# Tuning a minibinder against phosphopantetheine adenylyltransferase

The target is phosphopantetheine adenylyltransferase from *Lactiplantibacillus plantarum*.

Target sequence: MVTAVFPGSFDPITRGHLDMIQRASRLVDRLIVAVMVNTSKQPLFTMTEKVAMISDELTGLPNVEVQAATGLTVDFMASVHATVLVRGLRNEQDFGYERDIAWMNKSLDETIETICLIARPPYAYFSSSLIKEVAKMGADVSKYVPTAVAQKLHQRLGTDQHD

Starting binder: GKREDKKLKKSQRQFLKAIEQLYDAREDDGDEMPPEFDDDIKERAEELFDYGEKEKDDSEDSEEYQFFIFIVKNFLKRFEEEDGDDDDDDDD

Structure prediction before any mutation:
Amino acid sequence: MVTAVFPGSFDPITRGHLDMIQRASRLVDRLIVAVMVNTSKQPLFTMTEKVAMISDELTGLPNVEVQAATGLTVDFMASVHATVLVRGLRNEQDFGYERDIAWMNKSLDETIETICLIARPPYAYFSSSLIKEVAKMGADVSKYVPTAVAQKLHQRLGTDQHD
Amino acid sequence: GKREDKKLKKSQRQFLKAIEQLYDAREDDGDEMPPEFDDDIKERAEELFDYGEKEKDDSEDSEEYQFFIFIVKNFLKRFEEEDGDDDDDDDD
Repeated sequence: MVTAVFPGSFDPITRGHLDMIQRASRLVDRLIVAVMVNTSKQPLFTMTEKVAMISDELTGLPNVEVQAATGLTVDFMASVHATVLVRGLRNEQDFGYERDIAWMNKSLDETIETICLIARPPYAYFSSSLIKEVAKMGADVSKYVPTAVAQKLHQRLGTDQHD
Repeated sequence: GKREDKKLKKSQRQFLKAIEQLYDAREDDGDEMPPEFDDDIKERAEELFDYGEKEKDDSEDSEEYQFFIFIVKNFLKRFEEEDGDDDDDDDD
């Protein structure tokens, strides 16, 4: 039984993330989408909101689940008996960082293998930051995030107190 | 197998956690990162190097420590290359 982890902040989940999840789910017996806490930044959505948004998108993927996690990715992987770490690559810069991080992870836990999936266009050309900027300007981002997520994103980013 | 509870492994874990959080912020915010992240990561790396030097007396872990430090130095070098290390010499 091969268990994999796909970690991220998912703030919010995007169609690029979902493409990775769907493709990775076909390569392993069990996939855990791990929503990681990042104390170095202020999240746009709460952990509860993120887990709910991701869970709503996992219909039809019976071998995929979402879990909240803290701490190092390798420690979470050990706790769920996962040996495969899934990452996405948008560009050459991602590869450099992912290679170095994979080497660091391997030095701490030899059982871990990192696999990287190459992002499909247009997802390779859009970041969460760019999507948030576009949403903040009021433009429709439903091409890049699920429609329900786009609505929540516009509400969260475009809501200045008018009342 | 659980890893041994050694201070060197703890220092490596703490640095890796900082790197994971920095890279996550970079990934979520696109390729734009606040300049203070670069300074913070350099400070944390120096702290790791200092702790690692003190803890490497355990000779059986020395090669793994040196390899990890090599990876960290390469990682930091990549950040320096992205920030444009030609800025200060070509003052316009």

All structures and binding effects here are computer predictions, not measurements.

## Candidate 1

Three binder mutations, lysine 17 to glycine, aspartate 29 to glutamate and glycine 52 to serine, are together predicted to be advantageous. Asp29 bonds to the target's Ser129 through its backbone, whereas the longer Glu29 uses its side chain. Gly17 gives up most of the packing against target Leu72, and position 52 stays outside the interface. The binder's Tyr23 also gains a hydrogen bond to target Asp94. No mutation can be credited alone, but all three carry forward in the template, the best design so far.

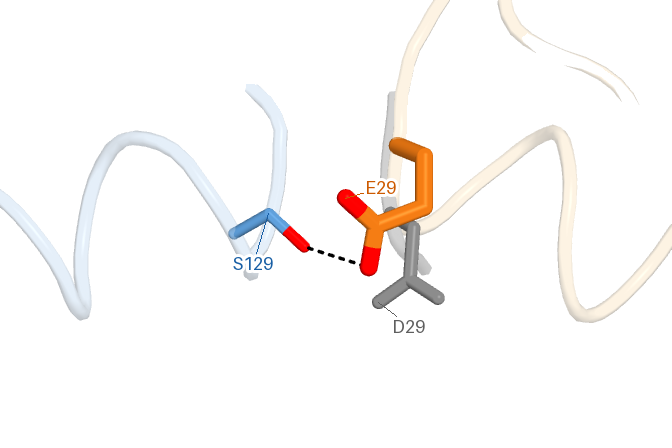
Aspartate 29 to glutamate beside target Ser129, with the old side chain gray, the new one orange and the target blue. These views use one predicted model apiece and draw its polar contacts as dashes; the text goes by what most predictions agree on, which may be fewer bonds.

## Candidate 2

Changing leucine 16 to aspartate, glutamate 29 to tryptophan, phenylalanine 37 to leucine and arginine 78 to glutamate is predicted to be severely damaging. No reliable complex emerges. In the template, Leu16 rests on the target's Leu72 and Met104, a greasy spot ill suited to a charge. Glu78 would also turn a salt bridge with target Asp100 into repulsion. Either could contribute.

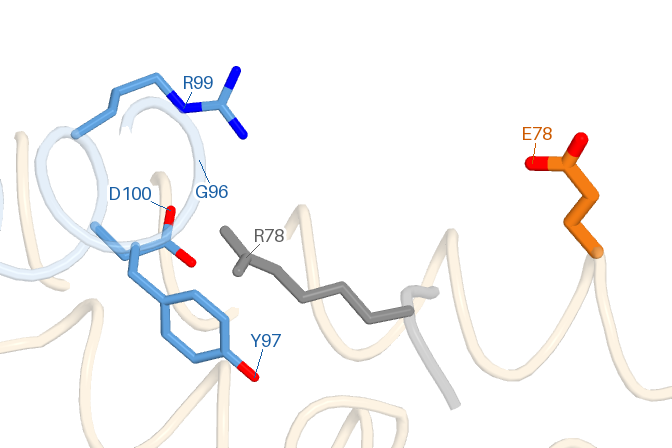
Arginine 78 to glutamate, overlaid on the template's pose near target Tyr97, Arg99 and Asp100.

## Candidate 3

Arginine 13 to leucine, aspartate 24 to glutamate, arginine 26 to glutamine and asparagine 74 to serine are predicted to do heavy damage, leaving the binder's placement uncertain. Leucine cannot replace Arg13's salt bridge to target Asp75. Asp24 bonds to the target's Ser9, Asn38 and Lys41, and glutamate, despite its matching charge, may be too long for that arrangement.

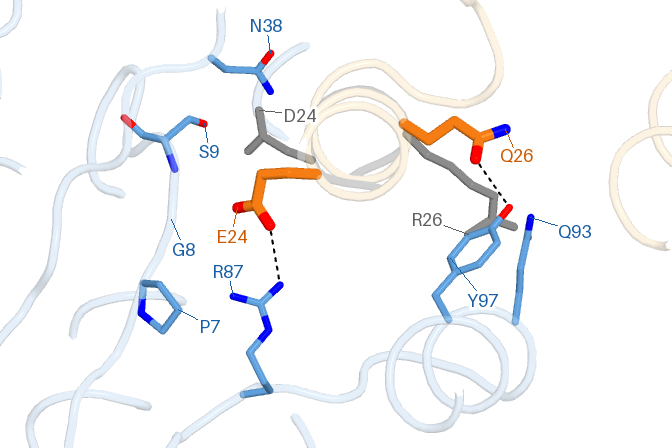
Aspartate 24 to glutamate and arginine 26 to glutamine, with target Ser9, Asn38, Gln93 and Tyr97.

## Candidate 4

With leucine 16 to histidine, isoleucine 19 to leucine and phenylalanine 67 to leucine, the predicted effect is damaging. His16 keeps leucine's partners and adds a hydrogen bond to target Asn105, while Leu19 extends to target Met104. However, Leu67 loses target Ser107, and the binder's Tyr23 trades its bonds to target Asp94 and Glu98 for one to Asp100. New contacts need not add up to a better interface.

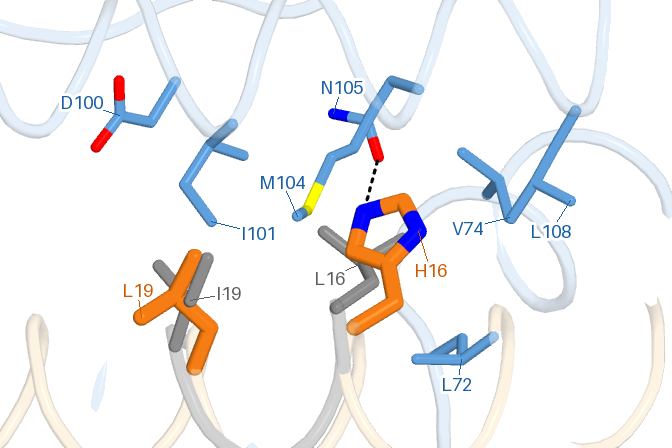
Leucine 16 to histidine and isoleucine 19 to leucine, among target Leu72, Ile101, Met104 and Asn105.

## Candidate 5

On its own, glutamate 64 to phenylalanine is predicted to be damaging. The ring settles against target Ser107, which glutamate only grazes, while the binder's Asp28 loses a hydrogen bond to target Ser128. A small polar serine probably offers little reward for so large a hydrophobic group.

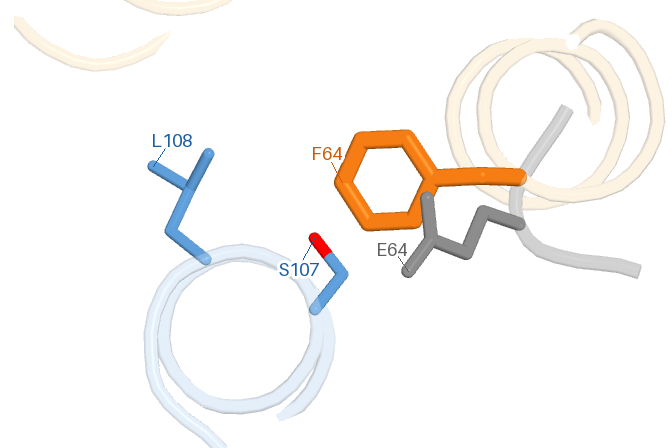
Glutamate 64 to phenylalanine near target Ser107 and Leu108.

## Candidate 6

This candidate combines leucine 16 to methionine, aspartate 24 to phenylalanine, phenylalanine 70 to glutamate and asparagine 74 to tyrosine. The prediction is strongly damaging, with no dependable binding geometry. Phe24 cannot supply aspartate's hydrogen bonds or its salt bridge to target Lys41, and Glu70 puts a charge where a ring leaned on target Trp103. Both are plausible culprits.

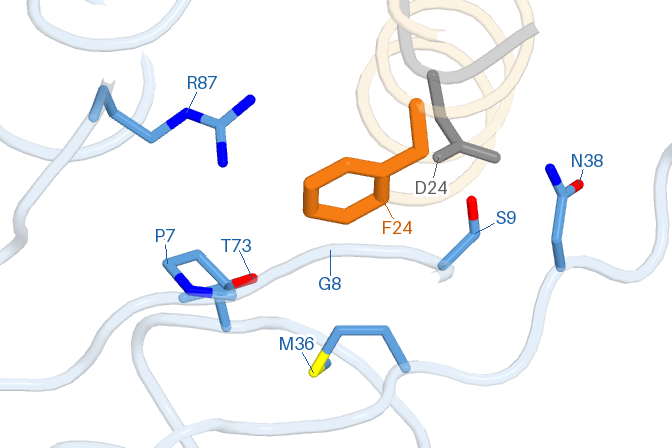
Aspartate 24 to phenylalanine near target Ser9, Asn38 and Arg87.

## Candidate 7

Mutating glutamate 20 to glutamine, phenylalanine 67 to serine and arginine 78 to histidine is predicted to be damaging. Gln20 still bonds to target Thr73 and also reaches the backbone of target Gly71. Ser67 abandons target Trp103, His78 offers target Asp100 a hydrogen bond in place of a salt bridge, and the binder's Asp24 lets go of target Ser9. The cost cannot be assigned to any one change.

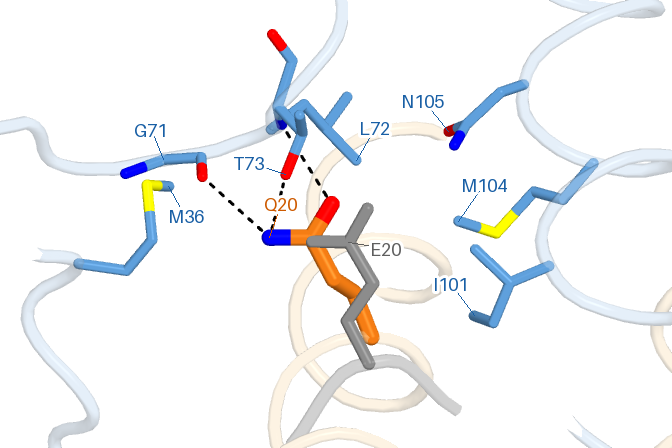
Glutamate 20 to glutamine beside target Gly71, Leu72 and Thr73.

## Candidate 8

Phenylalanine 67 to methionine is predicted to be tolerated, performing about as well as the template, which stays unchanged. Methionine keeps no lasting hold on the target's Trp103 or Ser107, so the ring's packing there appears dispensable.

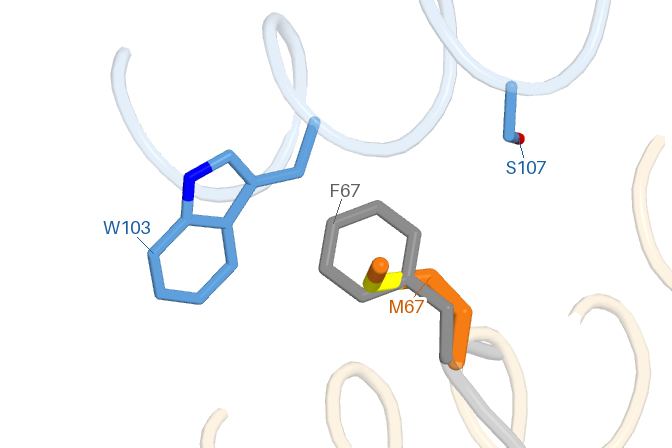
Phenylalanine 67 to methionine near target Trp103 and Ser107.

## Candidate 9

Tyrosine 23 to asparagine, glutamate 29 to tyrosine, glutamate 32 to asparagine and valine 72 to alanine make a combination predicted to be advantageous. The smaller Asn23 loses the bond to target Asp94 but keeps the one to Glu98, and still lies against the target's Tyr97 and Ile101. Tyr29 drops the bond to target Ser129, while binder positions 32 and 72 make no lasting contact. The binder's Gln21 gains a bond to the backbone of target Thr39, but these contacts do not clearly explain the gain. All four mutations join the template.

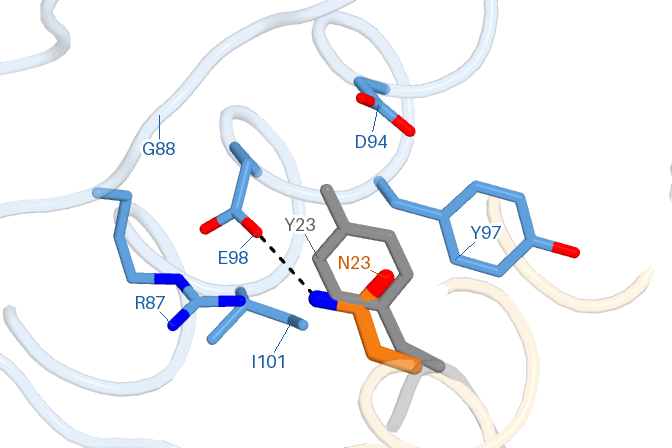
Tyrosine 23 to asparagine among target Asp94, Tyr97, Glu98 and Ile101.

## Candidate 10

For arginine 78 to tyrosine, the predicted result is damaging. Tyrosine still leans on target Tyr97 but cannot form the salt bridge to target Asp100. The cost could come from losing the charge or from fitting a rigid ring beside that aspartate.

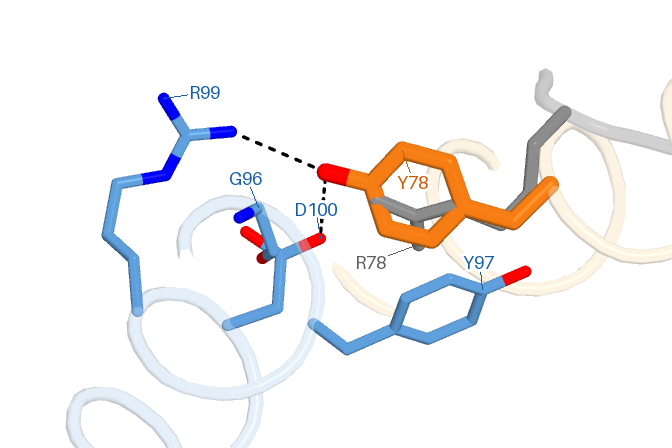
Arginine 78 to tyrosine beside target Tyr97 and Asp100.

## Candidate 11

Glycine 17 to proline, glutamate 64 to asparagine and phenylalanine 68 to histidine are predicted to be very damaging. Pro17 contacts target Leu72, but proline lacks the backbone hydrogen a helix needs and may distort the first helix. The more polar His68 loses phenylalanine's packing on target Met104. Asn64 removes a like-charge pairing with target Glu110, evidently without making up the difference.

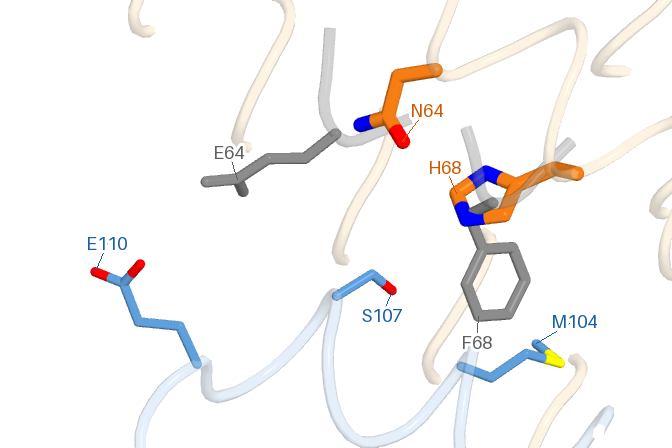
Phenylalanine 68 to histidine and glutamate 64 to asparagine, with target Met104, Ser107 and Glu110.

## Candidate 12

Together, glutamate 27 to proline, glutamate 64 to proline, phenylalanine 68 to lysine and arginine 78 to glutamate are predicted to cause severe damage. The binder finds no convincing placement. Both prolines fall in helices, Lys68 brings a charge to hydrophobic target Met104, and Glu78 would face the like charge of target Asp100.

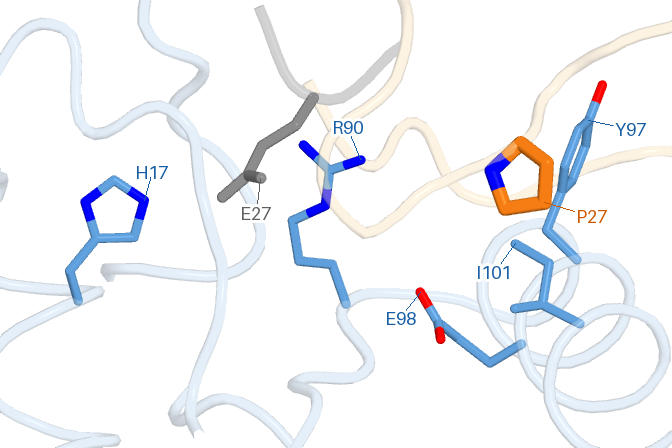
Glutamate 27 to proline, overlaid on the template's pose near target His17, Arg90 and Glu98.

## Candidate 13

Arginine 78 to alanine is predicted to be tolerated, with no clear change, and the template keeps its arginine. Alanine gives up both the packing on target Tyr97 and the salt bridge to target Asp100. The bridge therefore seems optional, which suggests that tyrosine's trouble in candidate 10 lies in the ring it adds.

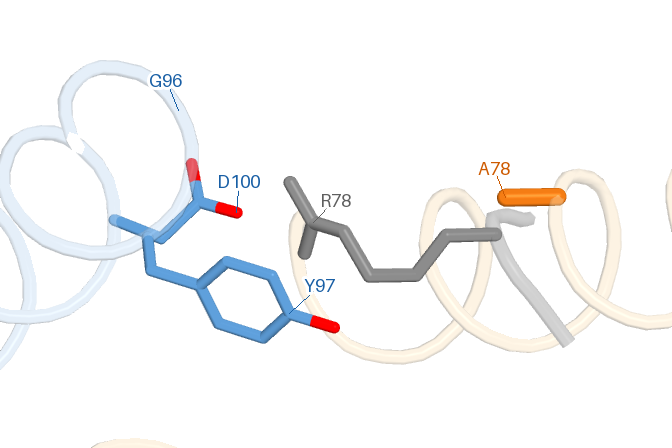
Arginine 78 to alanine near target Gly96, Tyr97 and Asp100.

## Candidate 14

The set of glutamate 20 to isoleucine, alanine 25 to glycine, arginine 26 to glutamine and glutamate 27 to isoleucine is predicted to be highly damaging, and yields no trustworthy complex. Ile20 cannot make glutamate's hydrogen bonds to target Thr73, and Gln26 cannot keep arginine's salt bridge to target Asp94. Gly25 may also loosen the helix.

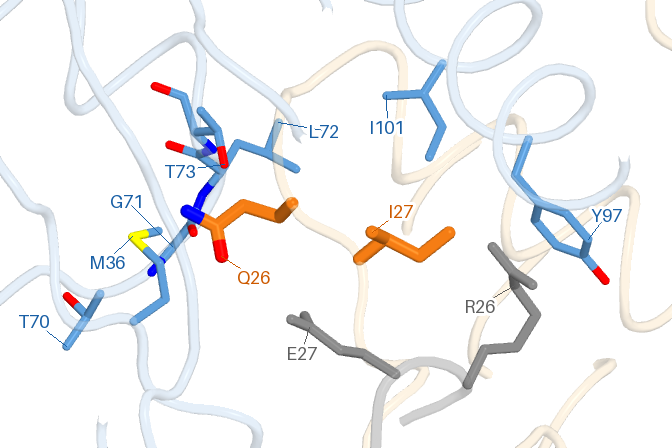
Arginine 26 to glutamine and glutamate 27 to isoleucine, overlaid on the template's pose, with target Thr73, Tyr97 and Ile101.

## Candidate 15

Phenylalanine 67 to isoleucine is predicted to be advantageous. In this template Phe67 only brushes target Ser107, whereas Ile67 packs against target Trp103. The binder's Glu64 also settles onto target Ser107. Since methionine makes no difference in an earlier template, the benefit may come from isoleucine's compact, branched shape more than from hydrophobicity alone. Ile67 enters the template.

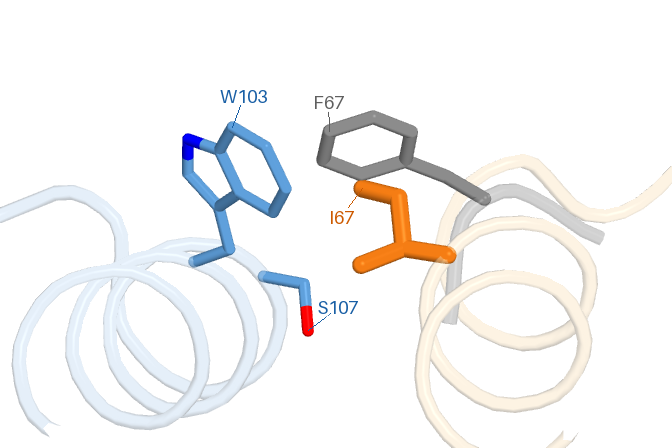
Phenylalanine 67 to isoleucine beside target Trp103 and Ser107.

## Candidate 16

Glutamate 64 to phenylalanine, now in the updated template, is again predicted to be damaging. Glu64 lies against the target's Ser107 and Leu108, and the ring retains only Ser107. Seeing this result in two templates suggests that this spot favors the flexible, polar side chain.

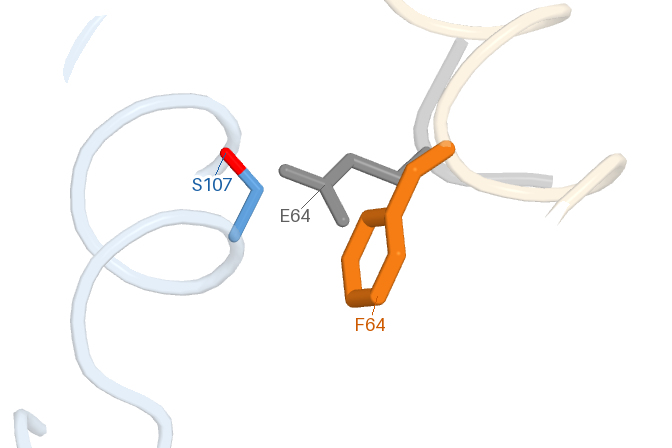
Glutamate 64 to phenylalanine near target Ser107, with the old binder overlaid on the new pose.

## Candidate 17

Leucine 16 to tyrosine, isoleucine 19 to valine, glutamate 20 to phenylalanine and aspartate 24 to tryptophan are predicted to be damaging as a group. The binder shifts position. Phe20 packs against the target's Leu72, Ile101, Met104 and Leu108, and Trp24 against its Pro7, Met36 and Arg87. Gone are the polar links to the target's Thr73, Ser9, Asn38 and Lys41, and the extra hydrophobic contact apparently does not replace them.

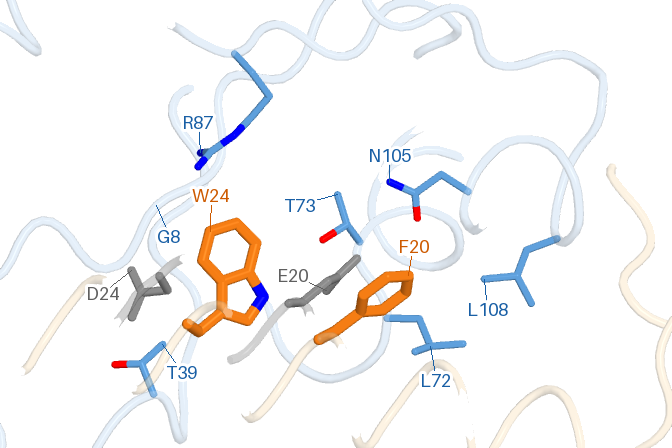
Aspartate 24 to tryptophan and glutamate 20 to phenylalanine, with target Gly8, Leu72, Thr73 and Arg87.

## What this target wants

The best design is candidate 15, predicted to bind far better than the start, with a confidently modelled interface.

Final binder: GKREDKKLKKSQRQFLGAIEQLNDAREDYGDNMPPEFDDDIKERAEELFDYSEKEKDDSEDSEEYQIFIFIAKNFLKRFEEEDGDDDDDDDD

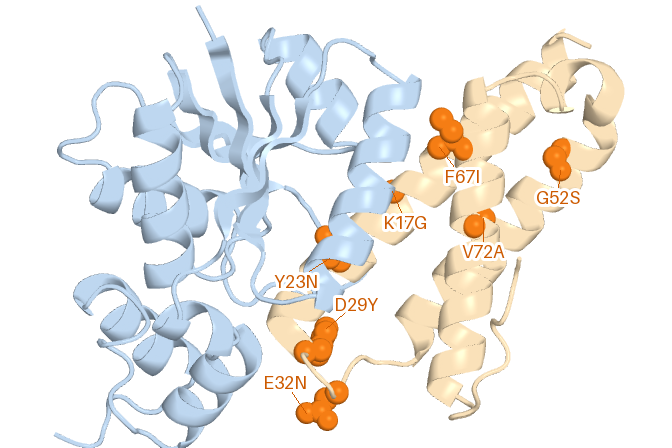
The final complex, with the target pale blue, the binder pale orange and side chains that differ from the start as orange spheres.

The predictions favor a hydrophobic face against the target's helical surface. Binder Leu16, Ile19, Phe68, Ile71 and Phe75 cover the target's Leu72, Tyr97, Ile101 and Met104, while Ile67 and Phe70 meet its Trp103.

They also favor polar side chains along the binder's first helix: Arg13 for target Asp75, Glu20 for target Thr73, Asn23 for target Glu98, Arg26 for target Asp94, and a short, acidic Asp24 for target Ser9, Asn38 and Lys41. Every candidate that alters Leu16, Glu20 or Asp24 is predicted to be worse, although each carries other mutations too.

Single mutations give the clearest guidance: isoleucine over phenylalanine at binder position 67, glutamate over phenylalanine at 64, and arginine or alanine over tyrosine at 78. With less certainty, the predictions argue against prolines in the helices, charges on the hydrophobic face, an acid facing target Asp100, and trading the polar anchors for bulky rings.